# Tuning a nanobody against a Moraxella peroxiredoxin

The nanobody covers a patch of the Moraxella thioredoxin-dependent peroxiredoxin formed by the N-terminal segment, a helix flanked by acidic loops, and nearby strands bearing basic side chains.

Target sequence: MLQNSNETIVLPSFELTMVAADTQEATSVQLNQLLNQSHQGLILYFYPKDNTQGCSIQAMDFSHHKAKLESLGFYILGVSRDGIKSHQNFINKKALSIDLISDTDEKLCQYYDVIKEKKMYGKTHLGVVRSTFVYNKNGEMIGSFRDVKAKEHVDKILDFIENQAH

Starting nanobody: QLQLVESGGGLVQPGGSLRLSCEASGFTLSDSLTAWYRQAPGKQRELVAFIAKGGKTGYADSVKGRFTISRDNAKNTVYLQMNSLRPEDTAIYYCAKQIIDSGSNLYLYWGKGTPVTVSS

Computed backbone of the complex, before any changes:
Amino acid sequence: MLQNSNETIVLPSFELTMVAADTQEATSVQLNQLLNQSHQGLILYFYPKDNTQGCSIQAMDFSHHKAKLESLGFYILGVSRDGIKSHQNFINKKALSIDLISDTDEKLCQYYDVIKEKKMYGKTHLGVVRSTFVYNKNGEMIGSFRDVKAKEHVDKILDFIENQAH
Amino acid sequence: QLQLVESGGGLVQPGGSLRLSCEASGFTLSDSLTAWYRQAPGKQRELVAFIAKGGKTGYADSVKGRFTISRDNAKNTVYLQMNSLRPEDTAIYYCAKQIIDSGSNLYLYWGKGTPVTVSS
Repeated sequence: MLQNSNETIVLPSFELTMVAADTQEATSVQLNQLLNQSHQGLILYFYPKDNTQGCSIQAMDFSHHKAKLESLGFYILGVSRDGIKSHQNFINKKALSIDLISDTDEKLCQYYDVIKEKKMYGKTHLGVVRSTFVYNKNGEMIGSFRDVKAKEHVDKILDFIENQAH
Repeated sequence: QLQLVESGGGLVQPGGSLRLSCEASGFTLSDSLTAWYRQAPGKQRELVAFIAKGGKTGYADSVKGRFTISRDNAKNTVYLQMNSLRPEDTAIYYCAKQIIDSGSNLYLYWGKGTPVTVSS
């Protein structure tokens, strides 16, 4: 099997809808512009659905570690296929401090190949597989974590990030 | 022998059209995402358009409405129809196929590129 030696997923330049945690306003953003303007790296994580137990644990864990991760130079952004109103309710109900992307047309999820077949109650569904991708401030992917468990995942990301800082 | 071969580039006047082709051998393009990227001299390589294995597409904002990506599974070929071309579309255009290894890392396998020049 012939493989390209440069494994890099280039940040997409298409417009995305983001709900800001502090204002709860929806804005249009491009990921490459966010990194350029902030001079930060990016923790981009994908989760199945707002206000479910695992997704709430993960989002609250990222919110609790936000100050530490940002001091290490990383912006945190969550992605699900839920709409703007759902994200606003999720932020309010769980007191989240991280911003969320509303990927209702699945273009970001499809670009990162995070939608896979799942079985639930004997039926097969397509769903978002919990995944995290880490970019440095130059927009280069430095970490890829697919099919992760919500519990303890943020601690693993923090450990990964701290090893990059050394 | 595994290959991605781009064709259809060339010199075209502003407002013109070109159709790029990416023909694969040794790969099946429909089993994962295929994308077009471009790189102008002195610039970073940027995403232009993608088509996922299920057929869903996405476009860079700068080309939305002017470019259309499509796939012909029988010919194992992905196309980029480029309409209303502008001088800023001048670049080398690369076809790339996403591959996910056993460690869940995404690879891009790149073609050699086809140059497009939009100039009066």

Nothing here is measured: the structures are computed, and each effect on binding reflects how a prediction rates the interface. Numbering is sequential along each chain, rather than following an antibody scheme. All mutations are in the nanobody, and each mutant is made from, and compared with, the running best.

## 1. K53Y

K53Y, in CDR2, is predicted to destabilize the complex. The original lysine lies near target K116, so removing its charge might be expected to relieve repulsion. Yet the tyrosine mutant has no reliable placement on the target, and the contacts do not explain why.

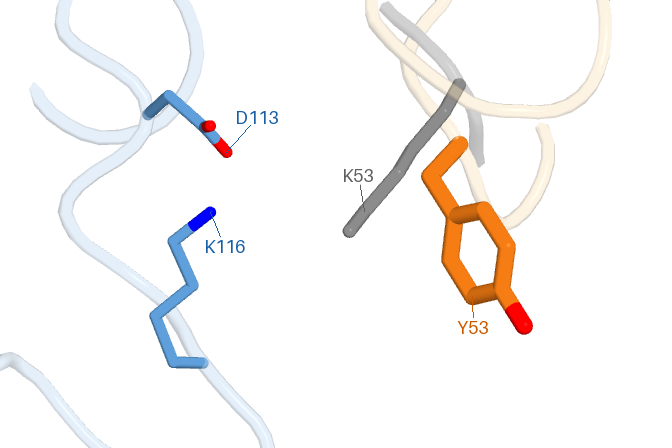
K53Y beside target D113 and K116, with the old side chain gray, the new one orange and target residues blue. In every panel, a dashed line is a polar contact in that particular model; the text counts only contacts that most of the models share.

## 2. L33Y and K53Q

Pairing L33Y in CDR1 with K53Q comes out behind in the prediction. Binder L33 rests against target Y111, where a bulkier ring may not fit. The mutant's binding geometry is uncertain, however, and either mutation could be responsible.

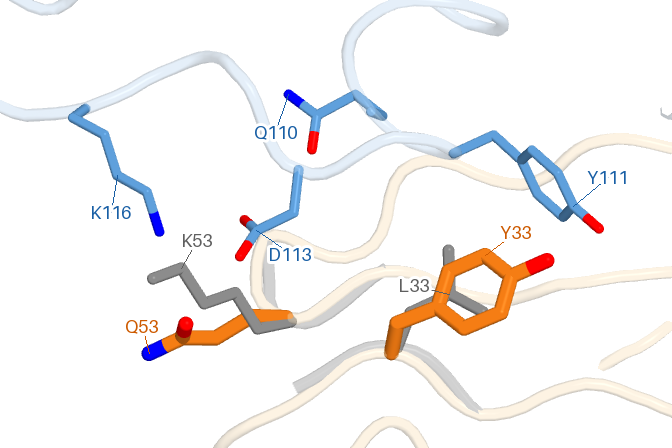
L33Y and K53Q overlaid on the earlier pose, with target Q110, Y111, D113 and K116.

## 3. Q98E and S104G

The CDR3 mutations Q98E and S104G are predicted to destabilize the complex. Binder Q98 hydrogen-bonds to the backbone of target Y111, while S104 makes backbone hydrogen bonds with target S144 and R146. The mutant cannot be placed with confidence. Glutamate lacks the amide's hydrogen-bond donor and glycine loosens loops, so both may contribute.

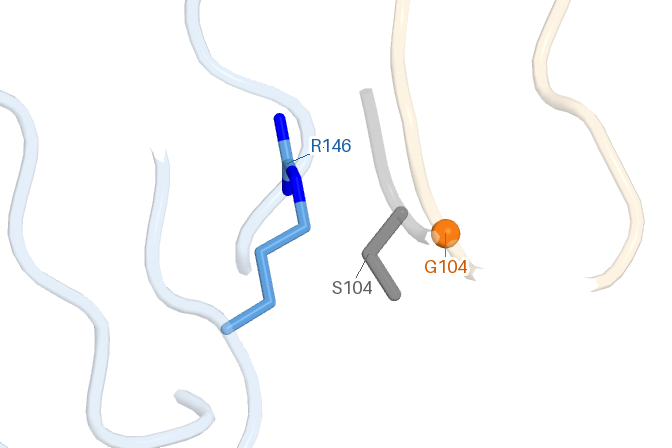
S104G overlaid on the earlier pose, with target R146.

## 4. A52N and S104D

With A52N in CDR2 and S104D in CDR3, the nanobody comes out behind in the prediction. Binder A52 sits against target Q110, and S104 against target R146. Aspartate could in principle pair with that arginine, but no dependable structure emerges to support this.

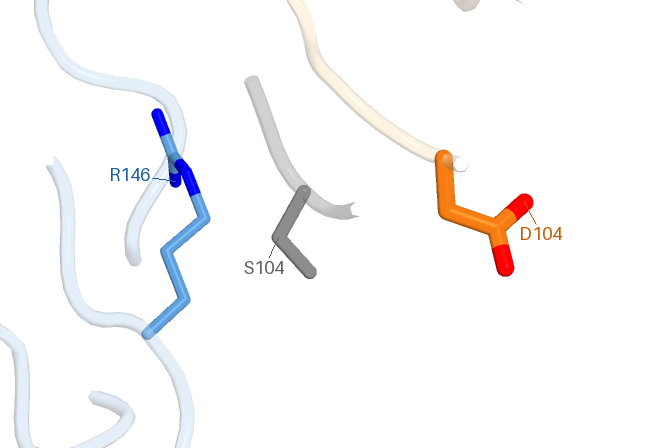
S104D overlaid on the earlier pose, with target R146.

## 5. I100Y

I100Y, in CDR3, is predicted to stabilize the complex greatly. Isoleucine simply leans on target D113. Tyrosine keeps that contact and hydrogen-bonds to target D113 and K116, suggesting that a ring with a polar tip suits this charged patch. Binder Y107 and Y109 lose contact with target E7 and Q3, respectively. This mutant becomes the running best.

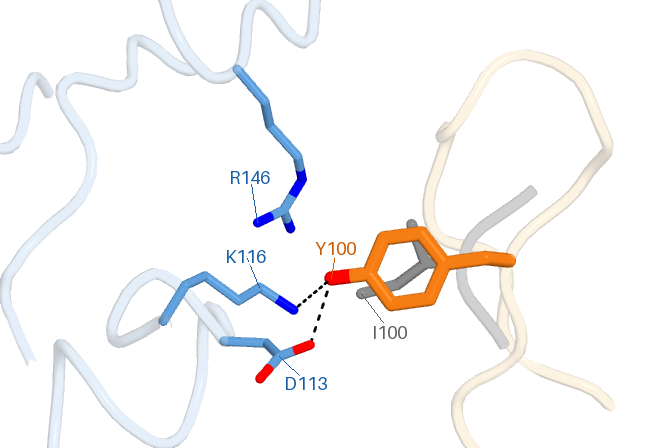
I100Y with target D113, K116 and R146.

## 6. K56F and N105V

K56F in CDR2 and N105V in CDR3 together come out ahead in the prediction, and both are carried forward. Lysine hydrogen-bonds to the backbone of target D105 and touches Q110. Phenylalanine gives up the bond but lies across target D105, E106, K107 and Q110. Binder residue 105 makes no lasting contact before or after, so broader packing is a plausible explanation, though neither mutation is tested alone.

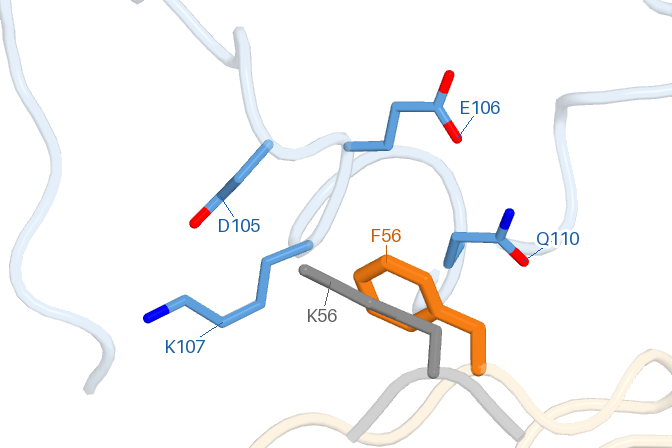
K56F with target D105, E106, K107 and Q110.

## 7. I99V, Y107R and L108N

The CDR3 mutations I99V, Y107R and L108N are predicted to stabilize the complex, and all join the running best. Binder residue 99 stays without a steady partner, while R107 now grazes the target's N-terminal segment. Where L108 only brushes that segment, N108 forms a backbone-to-backbone hydrogen bond with target E7.

Elsewhere, binder Q98 gains packing against target I9, and Y100 both touches and hydrogen-bonds to target R146. The loop may be settling differently as a whole, and no single mutation can take the credit.

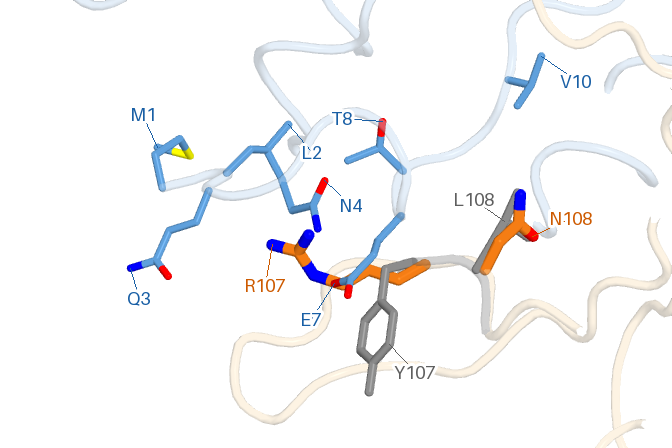
L108N and Y107R with target N-terminal residues including L2, E7, T8 and V10.

## 8. F56K, Y100I and N108E

Combining F56K, Y100I and N108E is predicted to destabilize the complex severely. The reversions remove the rings that meet the target around Q110 and D113, and glutamate brings negative charge to the position beside target E7. No trustworthy arrangement results, and the individual effects cannot be separated.

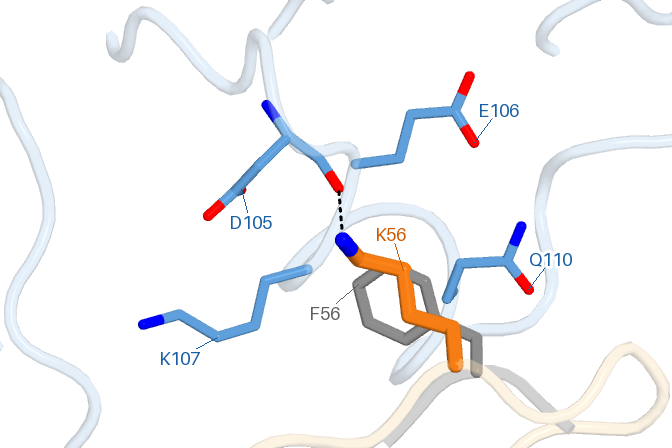
F56K with target D105, E106, K107 and Q110.

## 9. F50L and V105T

The mutant carrying F50L in CDR2 and V105T in CDR3 comes out far behind in the prediction. In the running best, F50 covers target K107, Q110 and Y111 on the helix, and V105 now meets target L2 and S144. The mutant's placement is unresolved. Losing the ring or making the valine site polar could each weaken packing.

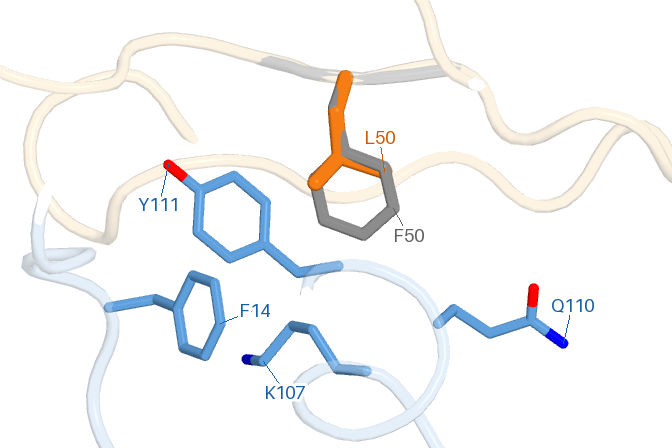
F50L overlaid on the earlier pose, with target F14, K107, Q110 and Y111.

## 10. N108D

N108D alone is predicted to destabilize the complex greatly. Asparagine pairs with target E7 through the backbone, whereas the aspartate mutant finds no convincing fit. The side chains are nearly the same size, which points to charge, perhaps repulsion from E7.

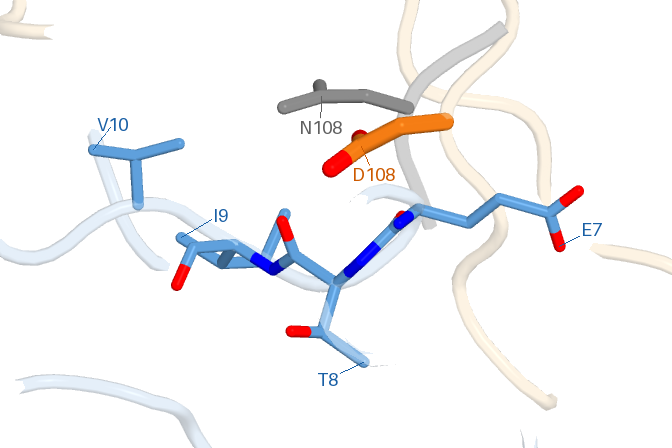
N108D overlaid on the earlier pose, with target E7, T8, I9 and V10.

## 11. Q98S

Q98S falls far behind in the prediction. Glutamine reaches target I9 and the backbone of Y111, but serine, probably too short, holds neither. The nanobody shifts, and binder V105, L106 and N108 lose their respective contacts with target S144, I9 and E7. Q98 thus appears to help position CDR3.

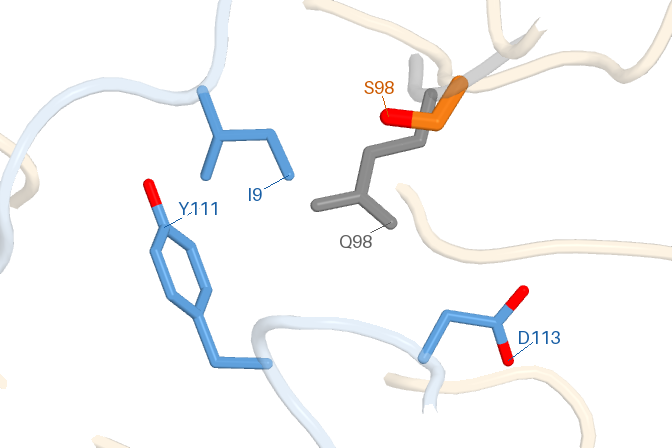
Q98S with target I9, Y111 and D113.

## 12. T28I, Y100T and V105Y

T28I in CDR1, with Y100T and V105Y in CDR3, is predicted to destabilize the complex sharply. Binder residue 28 has no persistent contact in either form. T100 loses the tyrosine's bonds to target D113, K116 and R146, and Y105 merely skims target E7 in place of packing against L2 and S144. Binder N108 and W110 also lose hydrogen bonds to the target's backbone, so the cost may be shared.

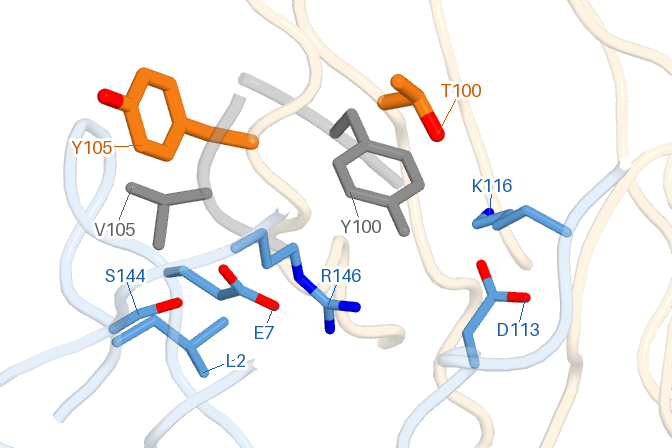
V105Y and Y100T with target L2, E7, D113, K116, S144 and R146.

## 13. Y100T and R107D

Y100T with R107D comes out far behind in the prediction. Threonine here hydrogen-bonds to target D113 and touches R146, but lacks the bonds to K116 and R146. Binder D107, like the arginine, makes only glancing contact, now with target N6. The nanobody moves and its L106 leaves target I9 and R146. A new salt bridge from binder D61 to target K107 evidently does not compensate.

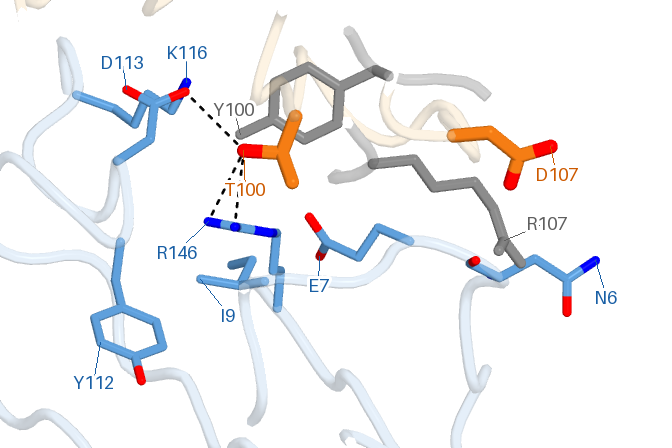
Y100T and R107D with target residues including N6, D113, K116 and R146.

## 14. N108F

N108F is predicted to destabilize the complex. Phenylalanine keeps the backbone bond with target E7 and adds packing against target I9, V10 and Y111. However, binder W110 loses its hydrogen bond to the backbone of target N6, and binder K53 approaches the like-charged target K116. These indirect costs may outweigh the added packing.

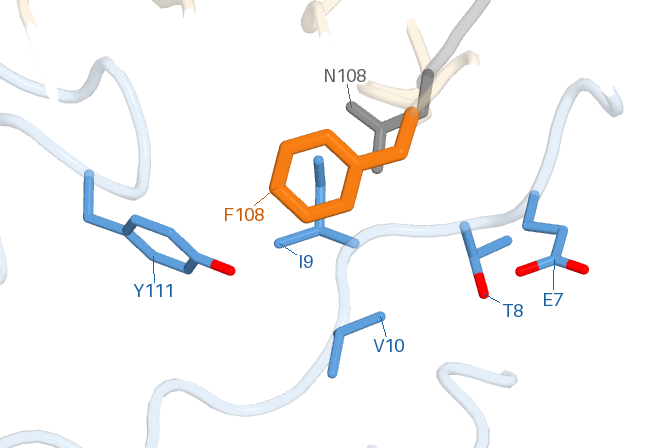
N108F with target E7, T8, I9, V10 and Y111.

## 15. L33N

In the prediction, the CDR1 mutation L33N comes out far behind. Leucine offers a nonpolar surface to target Y111, and with asparagine the nanobody has no well-defined position. Since the mutant containing L33Y also trails, both nonpolar character and size may matter here.

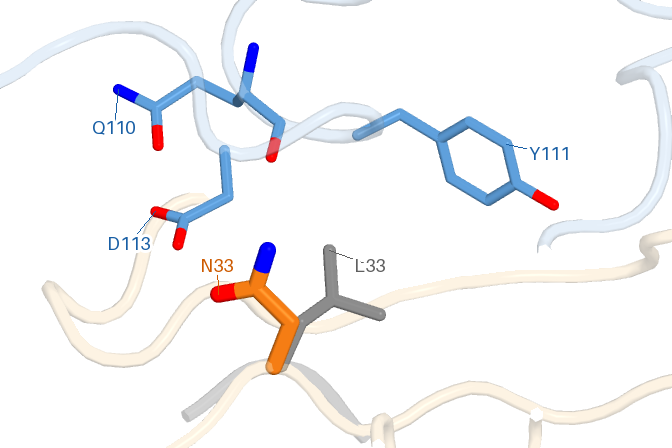
L33N overlaid on the earlier pose, with target Q110, Y111 and D113.

## 16. F56Y

F56Y comes out about level in the prediction, so the running best keeps phenylalanine. Tyrosine covers the same target residues and adds hydrogen bonds to the backbone of target D105 and K107. Those bonds may only repay the cost of stripping water from the hydroxyl.

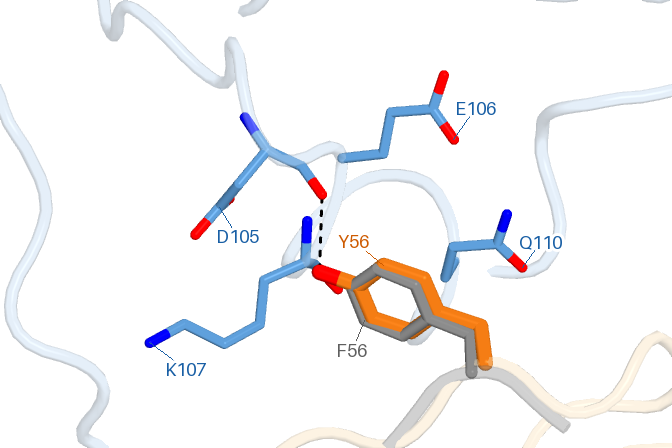
F56Y with target D105, E106, K107 and Q110.

## 17. F50L and A52Q

The CDR2 pair F50L and A52Q is predicted to destabilize the complex greatly. Binder F50 lies on the target helix, A52 just reaches target Q110, and the mutant yields no credible binding geometry. Both mutants containing F50L fare badly, which implicates the lost ring without isolating it.

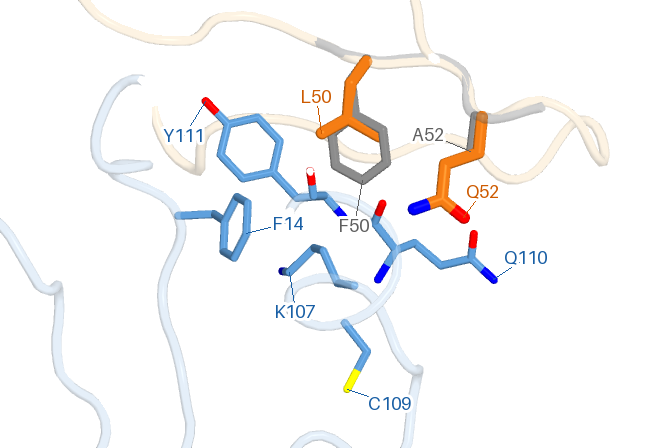
F50L and A52Q overlaid on the earlier pose, with target F14, K107, C109, Q110 and Y111.

## What this target wants from a binder

The overall best is mutant 7, which carries K56F, I99V, I100Y, N105V, Y107R and L108N. It comes out far ahead of the start in the prediction, with a confidently modelled interface.

Final sequence: QLQLVESGGGLVQPGGSLRLSCEASGFTLSDSLTAWYRQAPGKQRELVAFIAKGGFTGYADSVKGRFTISRDNAKNTVYLQMNSLRPEDTAIYYCAKQVYDSGSVLRNYWGKGTPVTVSS

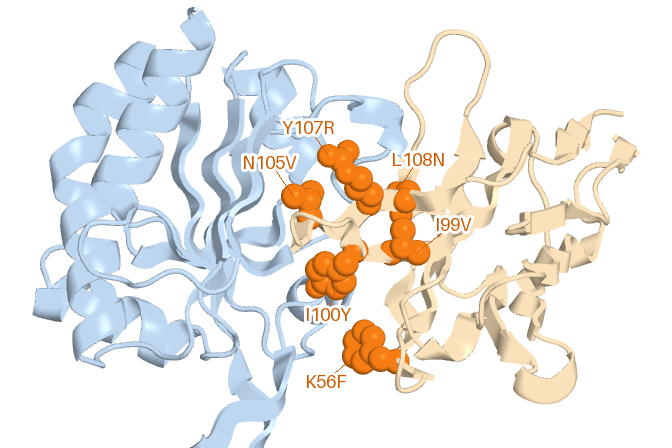
The final complex, with the target pale blue, the binder pale orange and side chains that differ from the start as orange spheres.

On the target helix around Q110 and Y111, the predictions favor nonpolar and aromatic cover: leucine at binder position 33, probably phenylalanine at 50, and phenylalanine or tyrosine at 56. Binder framework residues Y37 and L47 also contact target Y111, though neither is varied.

In CDR3, they favor glutamine at 98 to reach the backbone of target Y111, and tyrosine at 100 to hydrogen-bond with target D113, K116 and R146. Along the target's N-terminal segment, binder V105 and L106 supply packing, and neutral asparagine is preferred at 108.

The predictions argue against negative charge or a bulky phenylalanine at binder position 108, shorter side chains at 98 or 100, a small polar residue at 33, and tyrosine in place of K53. Adding contacts or removing an apparent charge clash does not by itself improve predicted binding.